# Redesigning a nanobody against a DUF1016 N-terminal domain

## The target and its site

The target is a DUF1016 N-terminal domain-containing protein from Capnocytophaga, and the sequence used may be only one domain of it. The binder is a nanobody of 121 residues. No structure or outcome here was measured: every effect on binding came from a structure prediction model's own assessment of the interface.

Target sequence: MKKEVTLQESLITDLRTLINEARNKVALIVNTEITLLYWHIGKRINEEVLGNQRAEYGKQIVSTLSTQLTKEYGRGFELRNLRRMMQFAELFPDFQIVAPLARQLSWSLNSPHEPSCTSNYRK

Starting nanobody: QVQLVESGGGLVQAGGSLRLSCAASGFIDSIIGMYWYRQAPGKEREWVAAISRSGSDTRYADSVKGRFTISRDNAKNTVYLQMNSLKPEDTAVYYCNVRLWDDNDELEDYWGQGTQVTVSA

In silico complex, binder last:
């Protein structure tokens, strides 16, 4: 019957829309929170390195954090990634500026040569 | 590599002022912070002040807060230490230090040769 087939197709289309919109919202929220987390991590490490009274400890703070955070939280806290977080926070030192930008930024932990540094500062 | 040239040291009476300069040259694109340290005879080198690359964050040792001001001129890659209300206890060799990222994603420090500051009573 045409009505049963039509209702079934519109129902599936409506459900796809609901599912995809919810998944997209979750993905955006997760990306935003990860971006802000990494900004806060970078900011806090920058403050620690800047305020460290012994130069010897300043040299090793980042490598020590990389080892400990990787052990506790797994992948994503390699030296290069911590460096990128620190550089991100230095580029945008004012939270009022970075918070609205976090929705628009994409953070890639698997491509240390990629994100905003490469695409934004070429030339 | 990185070269640091300090200047501005000298002899001054207590209560006086001096301005130290440290010009950084060479491969400086990866600097994260610039620092002043000092070392009195027979004592360990101690941190005095720090400024971030952007200039947005400055830090001071408690013994110099309110008397010393760190600043930088981004166009010249030069950091300054304005020292006011100097005390005999401030007598030391003052060292400029630059902290930067090396090619292995590790932090490295470069030091100047130091400039003598002597504060007479």
């Amino acid at each position: 019957m045409k009505k049963e087939v039509t209702l079934q197709e519109s129902l599936i289309t409506d459900l796809r829309t609901l599912i995809n919109e919810a998944r997209n919202k979750v993905a955006l929220i997760v990306n935003t929170e990860i971006t802000l987390l990494y900004w806060h991590i970078g900011k806090r490490i920058n403050e620690e390195v800047l305020g460290n009274q012994r130069a010897e400890y300043g040299k090793q703070i980042v490598s020590t954090l990389s080892t400990q955070l990787t052990k506790e939280y797994g992948r994503g806290f390699e030296l290069r990634n911590l460096r990128r977080m620190m550089q991100f926070a230095e580029l945008f030192p004012d939270f009022q500026i970075v918070a609205p930008l976090a929705r628009q930024l994409s953070w890639s932990l698997n491509s240390p040569h990629e994100p905003s540094c490469t695409s934004n500062y070429r030339k | 590599q990185v070269q640091l040239v300090e200047s501005g040291g000298g002899l001054v009476q207590a209560g006086g002022s001096l301005r130290l300069s440290c010009a950084a040259s060479g491969f400086i694109d990866s600097i994260i912070g610039m620092y002043w340290y000092r070392q009195a005879p027979g004592k360990e080198r101690e941190w005095v002040a720090a400024i971030s690359r952007s200039g947005s964050d400055t830090r001071y040792a408690d013994s110099v807060k309110g008397r010393f001001t760190i600043s930088r001129d981004n166009a010249k890659n030069t950091v300054y230490l304005q020292m006011n209300s100097l005390k005999p206890e401030d007598t030391a060799v003052y060292y400029c230090n630059v902290r930067l990222w090396d090619d292995n994603d590790e932090l490295e420090d470069y030091w100047g040769q130091g400039t003598q500051v002597t504060v007479s009573a």

Residues are numbered sequentially along each chain, not by an antibody scheme.

The site is mostly helical. Its greasy patch includes the target's Val49 and Leu50, with Ala55 on a neighbouring loop. Around it sit charged residues: Arg80 and Arg83 on one side, Lys59 on another, and the acids Glu47, Glu56 and Glu90.

In the starting model, the binder's CDR1 reached Val49 and Leu50 through Tyr35. CDR2 covered Leu50, Glu90 and Pro93. CDR3 supplied Trp101 against Val62, Arg83 and Met86, Asp105 against the two arginines, and Glu108 against Lys59.

## CDR3 at Arg80, Arg83 and Ala55

The first mutant was Asp102Pro/Asp109Leu, both in CDR3. Asp102 made a backbone hydrogen bond to the target's Arg83, while Asp109 lay against Ala55. The double mutant was predicted to bind more weakly, so the starting design remained the current lead. Pro102 kept the backbone bond and Leu109 still touched Ala55, but the whole pose shifted and the binder's Asp105 lost its packing on Leu79 and Arg80. That loss may have contributed, though the two mutations cannot be separated.

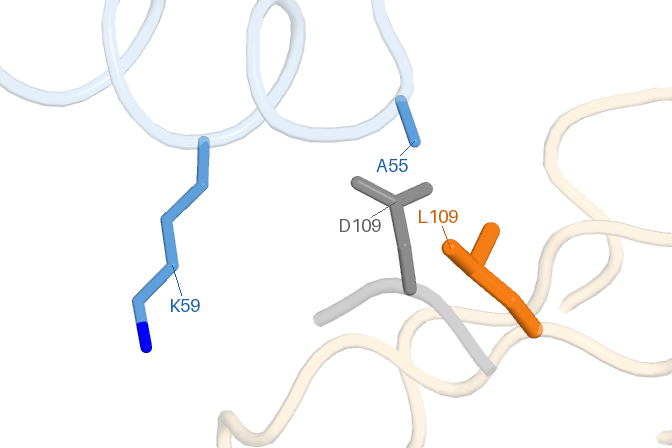
Asp109Leu in close-up, with the old side chain in gray, the new one in orange, and the target's Ala55 and Lys59 in blue. Only one of the repeated predictions is pictured each time, with dashes for its possible hydrogen bonds; some don't hold up in repeat predictions, and the text doesn't count them.

Next came Asp105Tyr. In the current lead, Asp105 packed against the target's Leu79, Arg80 and Arg83 and formed salt bridges with both arginines. Predicted affinity decreased with this single change, and the lead stood. Tyr105 still covered all three residues, but the salt bridges were gone. The likely reason is charge: tyrosine is neutral and cannot balance two arginines as aspartate does.

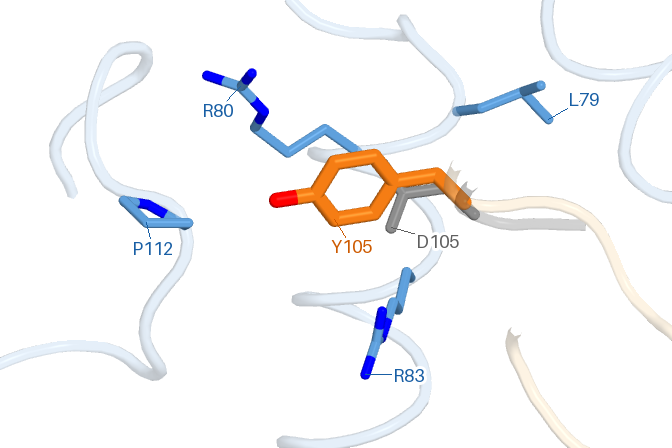
Asp105Tyr, drawn with the target's Leu79, Arg80, Arg83 and Pro112.

## CDR1 and the Ala55 edge

Asp29Ser changed a CDR1 residue with no steady contact to the target. Predicted binding was about the same, and the mutation was not carried forward. Ser29 made no steady contact either, which fits a position outside the working interface.

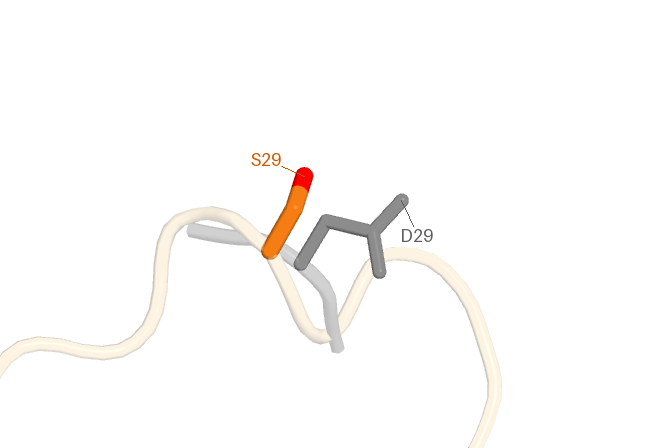
Asp29Ser, with no target residue close enough to be drawn.

The Gly33Lys/Asp109Thr mutant paired CDR1 with CDR3. Gly33 only grazed the target's Leu50, and Asp109 rested on Ala55. The pair was expected to hurt binding, and the current lead was kept. Lys33 did find partners: a hydrogen bond to Asn46, a salt bridge with Glu90, and packing on Asn46, Val49 and Leu50. However, Thr109 lost steady contact, the pose shifted, and the binder's Ser54 gave up its hydrogen bonds to Glu90. The new lysine contacts probably came at the expense of existing ones, but the model does not say which mutation was responsible.

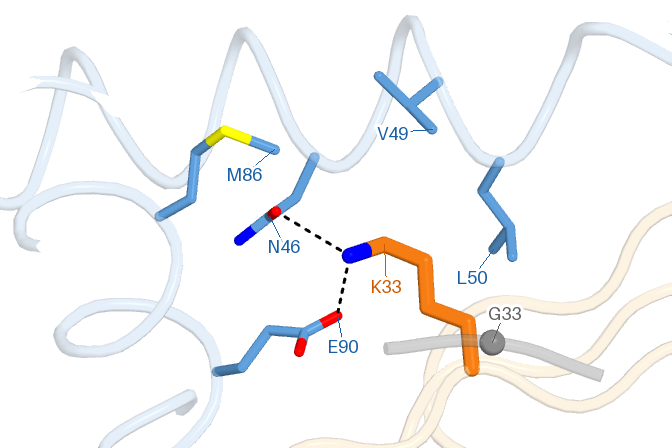
Gly33Lys, shown with the target's Asn46, Val49, Leu50, Met86 and Glu90.

Asp109Asn then tested the same CDR3 position alone, where aspartate packed on the target's Ala55. This mutant was predicted to bind more tightly and became the current lead. Asn109 kept the packing and added a side-chain hydrogen bond to the backbone of Ala55, while the binder's Leu107 lost its contact with Val49. The added polar contact is a plausible reason for the gain.

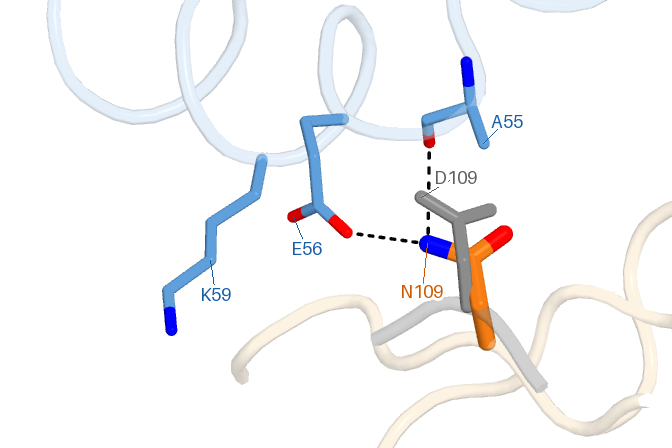
Asp109Asn beside the target's Ala55, Glu56 and Lys59.

## CDR2 and CDR1 over Leu50 and Glu90

The triple mutant Asp57Glu/Arg59Gln/Asp105Ser was built on that lead. In CDR2, Asp57 and Arg59 both lay against the target's Leu50, with Asp57 also near the like-charged Glu47. In CDR3, Asp105 held its salt bridges to Arg80 and Arg83. Predicted binding was far weaker, and the lead did not change. The model settled on no reliable arrangement, so there are no new contacts to interpret. Losing the negative charge at 105 is a reasonable suspect, but the other two mutations may share the blame.

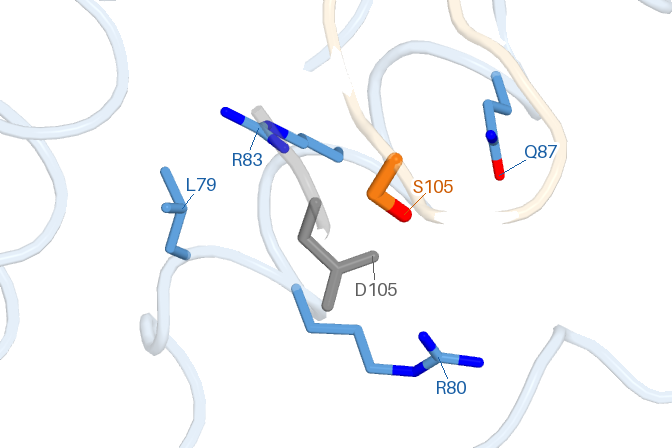
Asp105Ser, with the target's Leu79, Arg80, Arg83 and Gln87.

Ile32Leu/Asp57Thr/Trp101Phe touched all three loops. Ile32 brushed the target's Val49 and Glu90, Asp57 lay on Leu50 near Glu47, and Trp101 packed on Val62, Arg83, Met86 and Gln87. Predicted affinity was essentially unchanged, so the current lead stayed. Leu32 now packed on Met86, Gln87 and Glu90, and Thr57 kept Leu50 without a like charge near Glu47. The smaller Phe101 lost Val62. Gains and losses may have cancelled out.

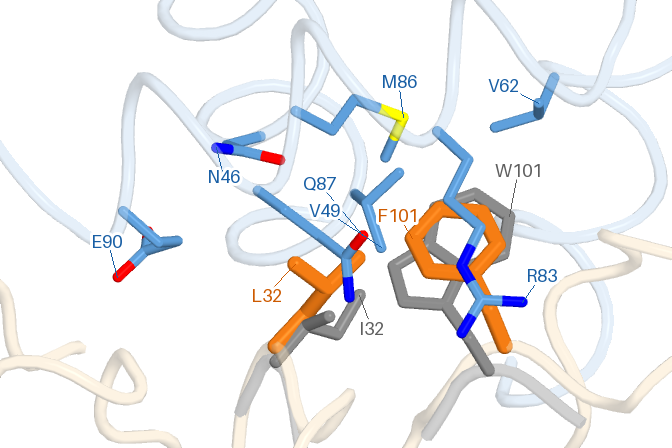
Ile32Leu and Trp101Phe, with the target's Asn46, Val49, Val62, Arg83, Met86, Gln87 and Glu90.

Ile32Leu returned with Glu106Ile. Ile32 was still only brushing Val49 and Glu90, while Glu106 in CDR3 packed against the target's Lys59 and formed a salt bridge with it. The double mutant was predicted to strengthen binding and became the new current lead. Leu32 lightly touched Asn46, Val49, Met86 and Glu90, Ile106 still covered Lys59 without the salt bridge, and the binder's Tyr37 gained packing on Ala55. These modest changes do not clearly explain the gain, and neither mutation can claim it alone.

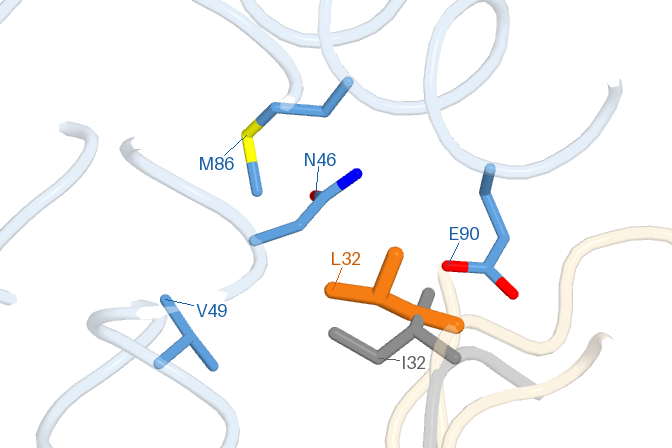
Ile32Leu near the target's Asn46, Val49, Met86 and Glu90.

## CDR3 between Arg83 and Lys59

Asp29Thr/Asp102Asn/Asp105Trp combined a CDR1 residue without steady contacts and two CDR3 residues facing Arg83. Asp102 gave that arginine a backbone hydrogen bond; Asp105 gave it a salt bridge and also packed on Leu79 and Arg80. Predicted binding was weaker, and the lead held. Asn102 lost its contact, Trp105 packed only on Arg83 and Gln87, and the pose shifted, with the binder's Arg59 leaving Leu50. Trp105 offers aromatic surface but no negative charge, which may be part of the problem.

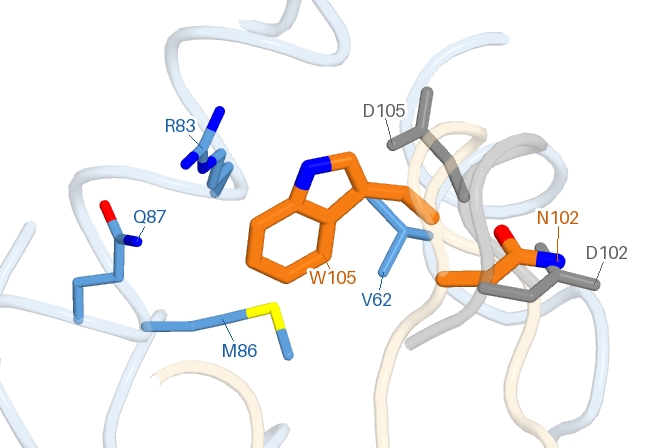
Asp102Asn and Asp105Trp, with the old binder laid onto the new pose and the target's Val62, Arg83, Met86 and Gln87.

In Thr58Leu/Leu100Ile/Glu108Asp, the first two positions, in CDR2 and CDR3, had no steady target contact. Glu108 packed on the target's Lys59 and formed a salt bridge with it. The mutant was predicted to bind about as well as the current lead, which was retained. Asp108 lost the packing but kept the salt bridge, as its matching charge allows, and residues 58 and 100 still made no steady contact.

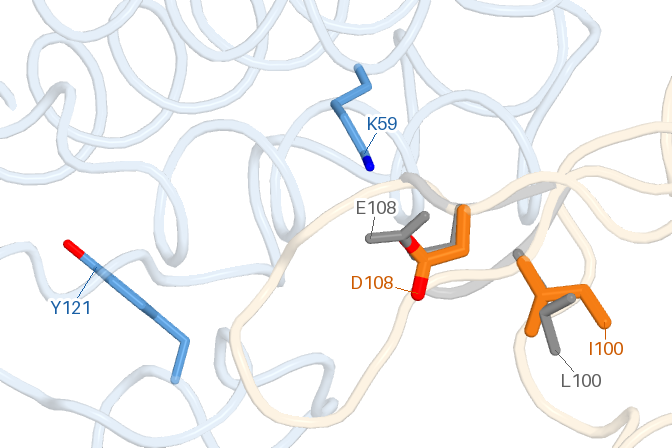
Leu100Ile and Glu108Asp, with the target's Lys59 and Tyr121.

The next mutant was Ser30Arg/Leu100Asn/Asp105Leu. Ser30 in CDR1 grazed the target's Arg83 and Gln87, Leu100 had no steady contact, and Asp105 held its salt bridge with Arg83 while packing on Leu79, Arg80 and Arg83. This combination was expected to hurt binding badly, and the lead was unchanged. Leu105 covered the same three residues without the salt bridge, Arg30 sat near the like-charged Arg83, and Asp102 lost its backbone bond there. Removing a negative charge while adding a positive one beside arginine is a likely cause, though the shares are unknown.

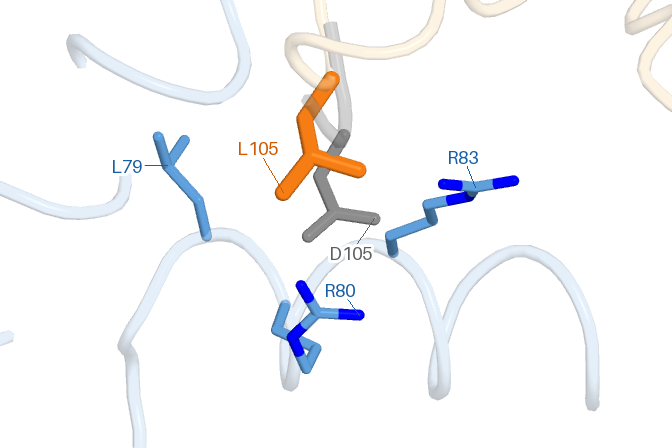
Asp105Leu against the target's Leu79, Arg80 and Arg83.

## The Lys59 and Glu56 corner

Arg53Lys/Ile106Glu/Asn109Ser began with Arg53 in CDR2, which packed on the target's Glu90 and gave it a backbone hydrogen bond. Ile106 covered Lys59, while Asn109 packed on Ala55 and hydrogen-bonded to its backbone and to Glu56. Predicted binding held level, and the lead stayed. Lys53 kept both contacts, Glu106 formed a salt bridge with Lys59, and Ser109 kept only the packing on Ala55. The new salt bridge may have offset the lost hydrogen bonds.

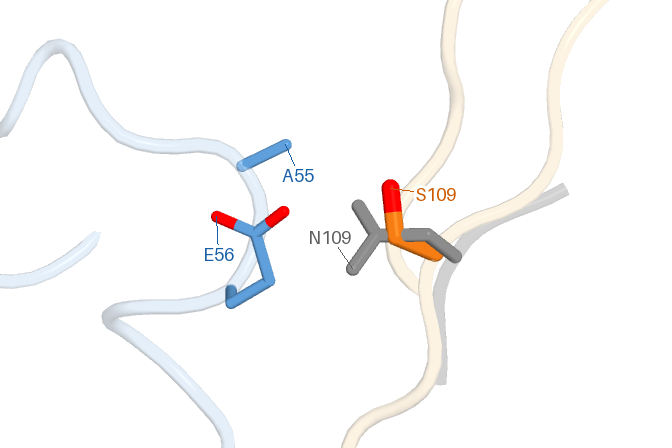
Asn109Ser, with the target's Ala55 and Glu56.

Ile106Glu was then made alone, at the residue covering Lys59. Predicted affinity again barely moved, and Ile106 remained in the lead. Glu106 kept the packing and added the salt bridge, but the binder's Arg53 lost its packing on Glu90 and Ser54 lost a side-chain hydrogen bond there. Those losses may have cancelled the charge pairing.

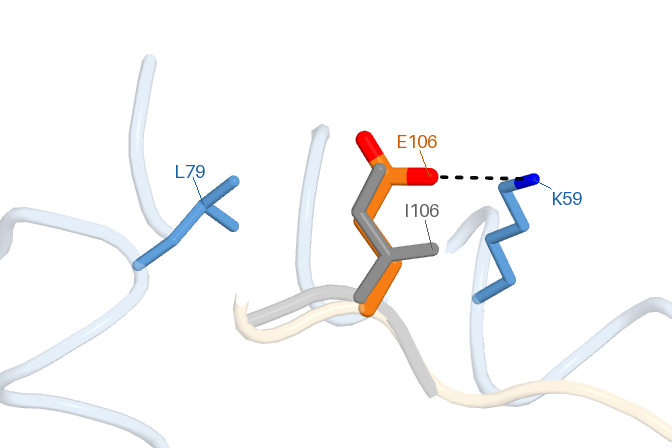
Ile106Glu, with the target's Lys59 and Leu79.

Thr58Leu/Glu108Asp revisited two positions: Thr58 without steady contact, and Glu108 packed on and salt-bridged to Lys59. No clear change in binding was predicted, so neither mutation was adopted. Leu58 still found no partner, and Asp108 kept the salt bridge but not the packing. Keeping the acid's charge probably matters more here than its length.

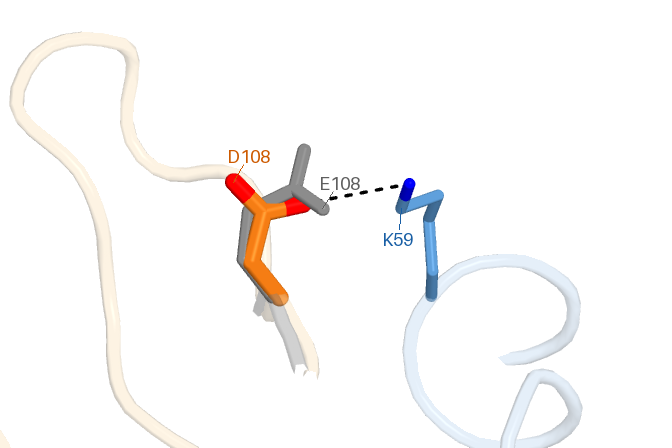
Glu108Asp facing the target's Lys59.

Phe27Tyr/Ser30Arg/Asn109Asp joined two CDR1 changes to one in CDR3. Phe27 made no steady contact, Ser30 grazed Arg83 and Gln87, and Asn109 held Ala55 and Glu56. The mutant was predicted to match the current lead without replacing it. Tyr27 stayed idle and Arg30 sat near Arg83. Asp109 packed on Ala55 and Glu56 and hydrogen-bonded to the backbone of Glu56, despite the like charges. That bond may have compensated for the repulsion.

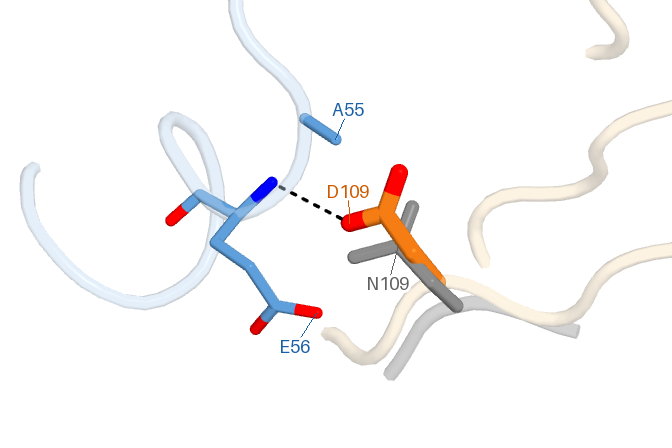
Asn109Asp, with the target's Ala55 and Glu56.

## CDR1 and CDR2 beside Leu50

Ser30Arg/Gly33Ser/Ser52Ile changed two CDR1 residues and one in CDR2. Ser30 grazed Arg83 and Gln87, Gly33 had no steady contact, and Ser52 only skimmed the target's Leu50 and Glu90. Predicted binding was stronger, and the triple mutant became the current lead. Ile52 packed on Asn46, Leu50 and Glu90, Ser33 lightly touched Leu50, and Arg30 again sat near Arg83. The binder's Arg53 also gained a salt bridge with Glu90. Greasy Ile52 against Leu50 is the most readable improvement, but the mutations were not tested separately.

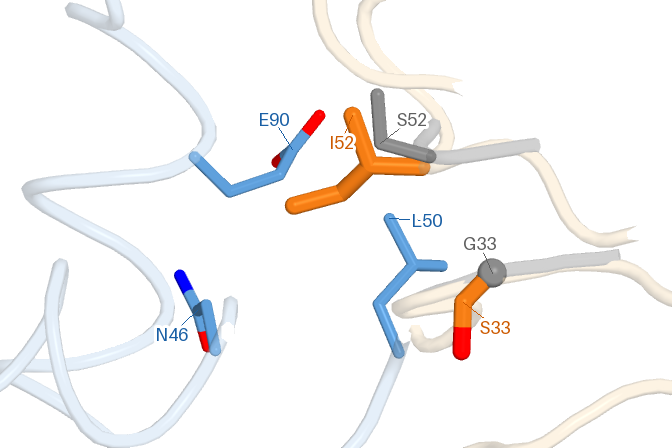
Gly33Ser and Ser52Ile, with the target's Asn46, Leu50 and Glu90.

That triple mutant was the overall best. It carries Ser30Arg, Ile32Leu, Gly33Ser, Ser52Ile, Glu106Ile and Asp109Asn, and is predicted to bind far more tightly than the starting design, with a confidently modelled interface.

Final nanobody: QVQLVESGGGLVQAGGSLRLSCAASGFIDRILSMYWYRQAPGKEREWVAAIIRSGSDTRYADSVKGRFTISRDNAKNTVYLQMNSLKPEDTAVYYCNVRLWDDNDILENYWGQGTQVTVSA

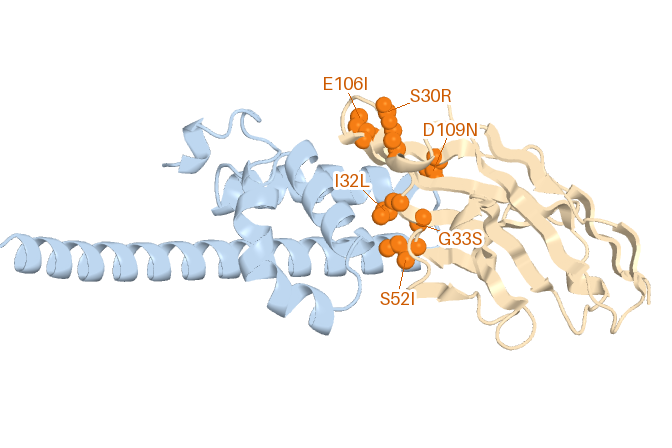
The whole final complex, with the target in pale blue, the binder in pale orange, and side chains that differ from the start as orange spheres.

## What this target wants from a binder

The predictions most consistently favor an aspartate at binder position 105, facing the target's Arg80 and Arg83. Tyrosine alone weakened predicted binding, and serine, tryptophan and leucine all appeared in weaker combinations. Packing there did not replace the negative charge.

At 109, beside Ala55 and Glu56, asparagine is the favored small polar choice over the original aspartate. The preference is not strict: serine and aspartate later held level in combinations, while leucine and threonine appeared only in weaker mutants.

Near Lys59, an acid at 108 is a sensible choice, and either glutamate or aspartate kept the salt bridge. Position 106 is more forgiving, since isoleucine and glutamate came out about even.

Over Leu50 and Glu90, the predictions favor isoleucine at 52, and leucine at 32 is worth keeping, though both gains came in combinations. Lysine at 33 made attractive contacts in a mutant that was weaker overall, a reminder to judge the whole interface. Arginine at 30 remains unresolved, having appeared in combinations that were far weaker, level and stronger. Positions 29, 58 and 100 made no steady contact and offer little obvious leverage.

Above all, avoid giving up the negative charge facing the arginines, and be wary of new contacts that shift the pose.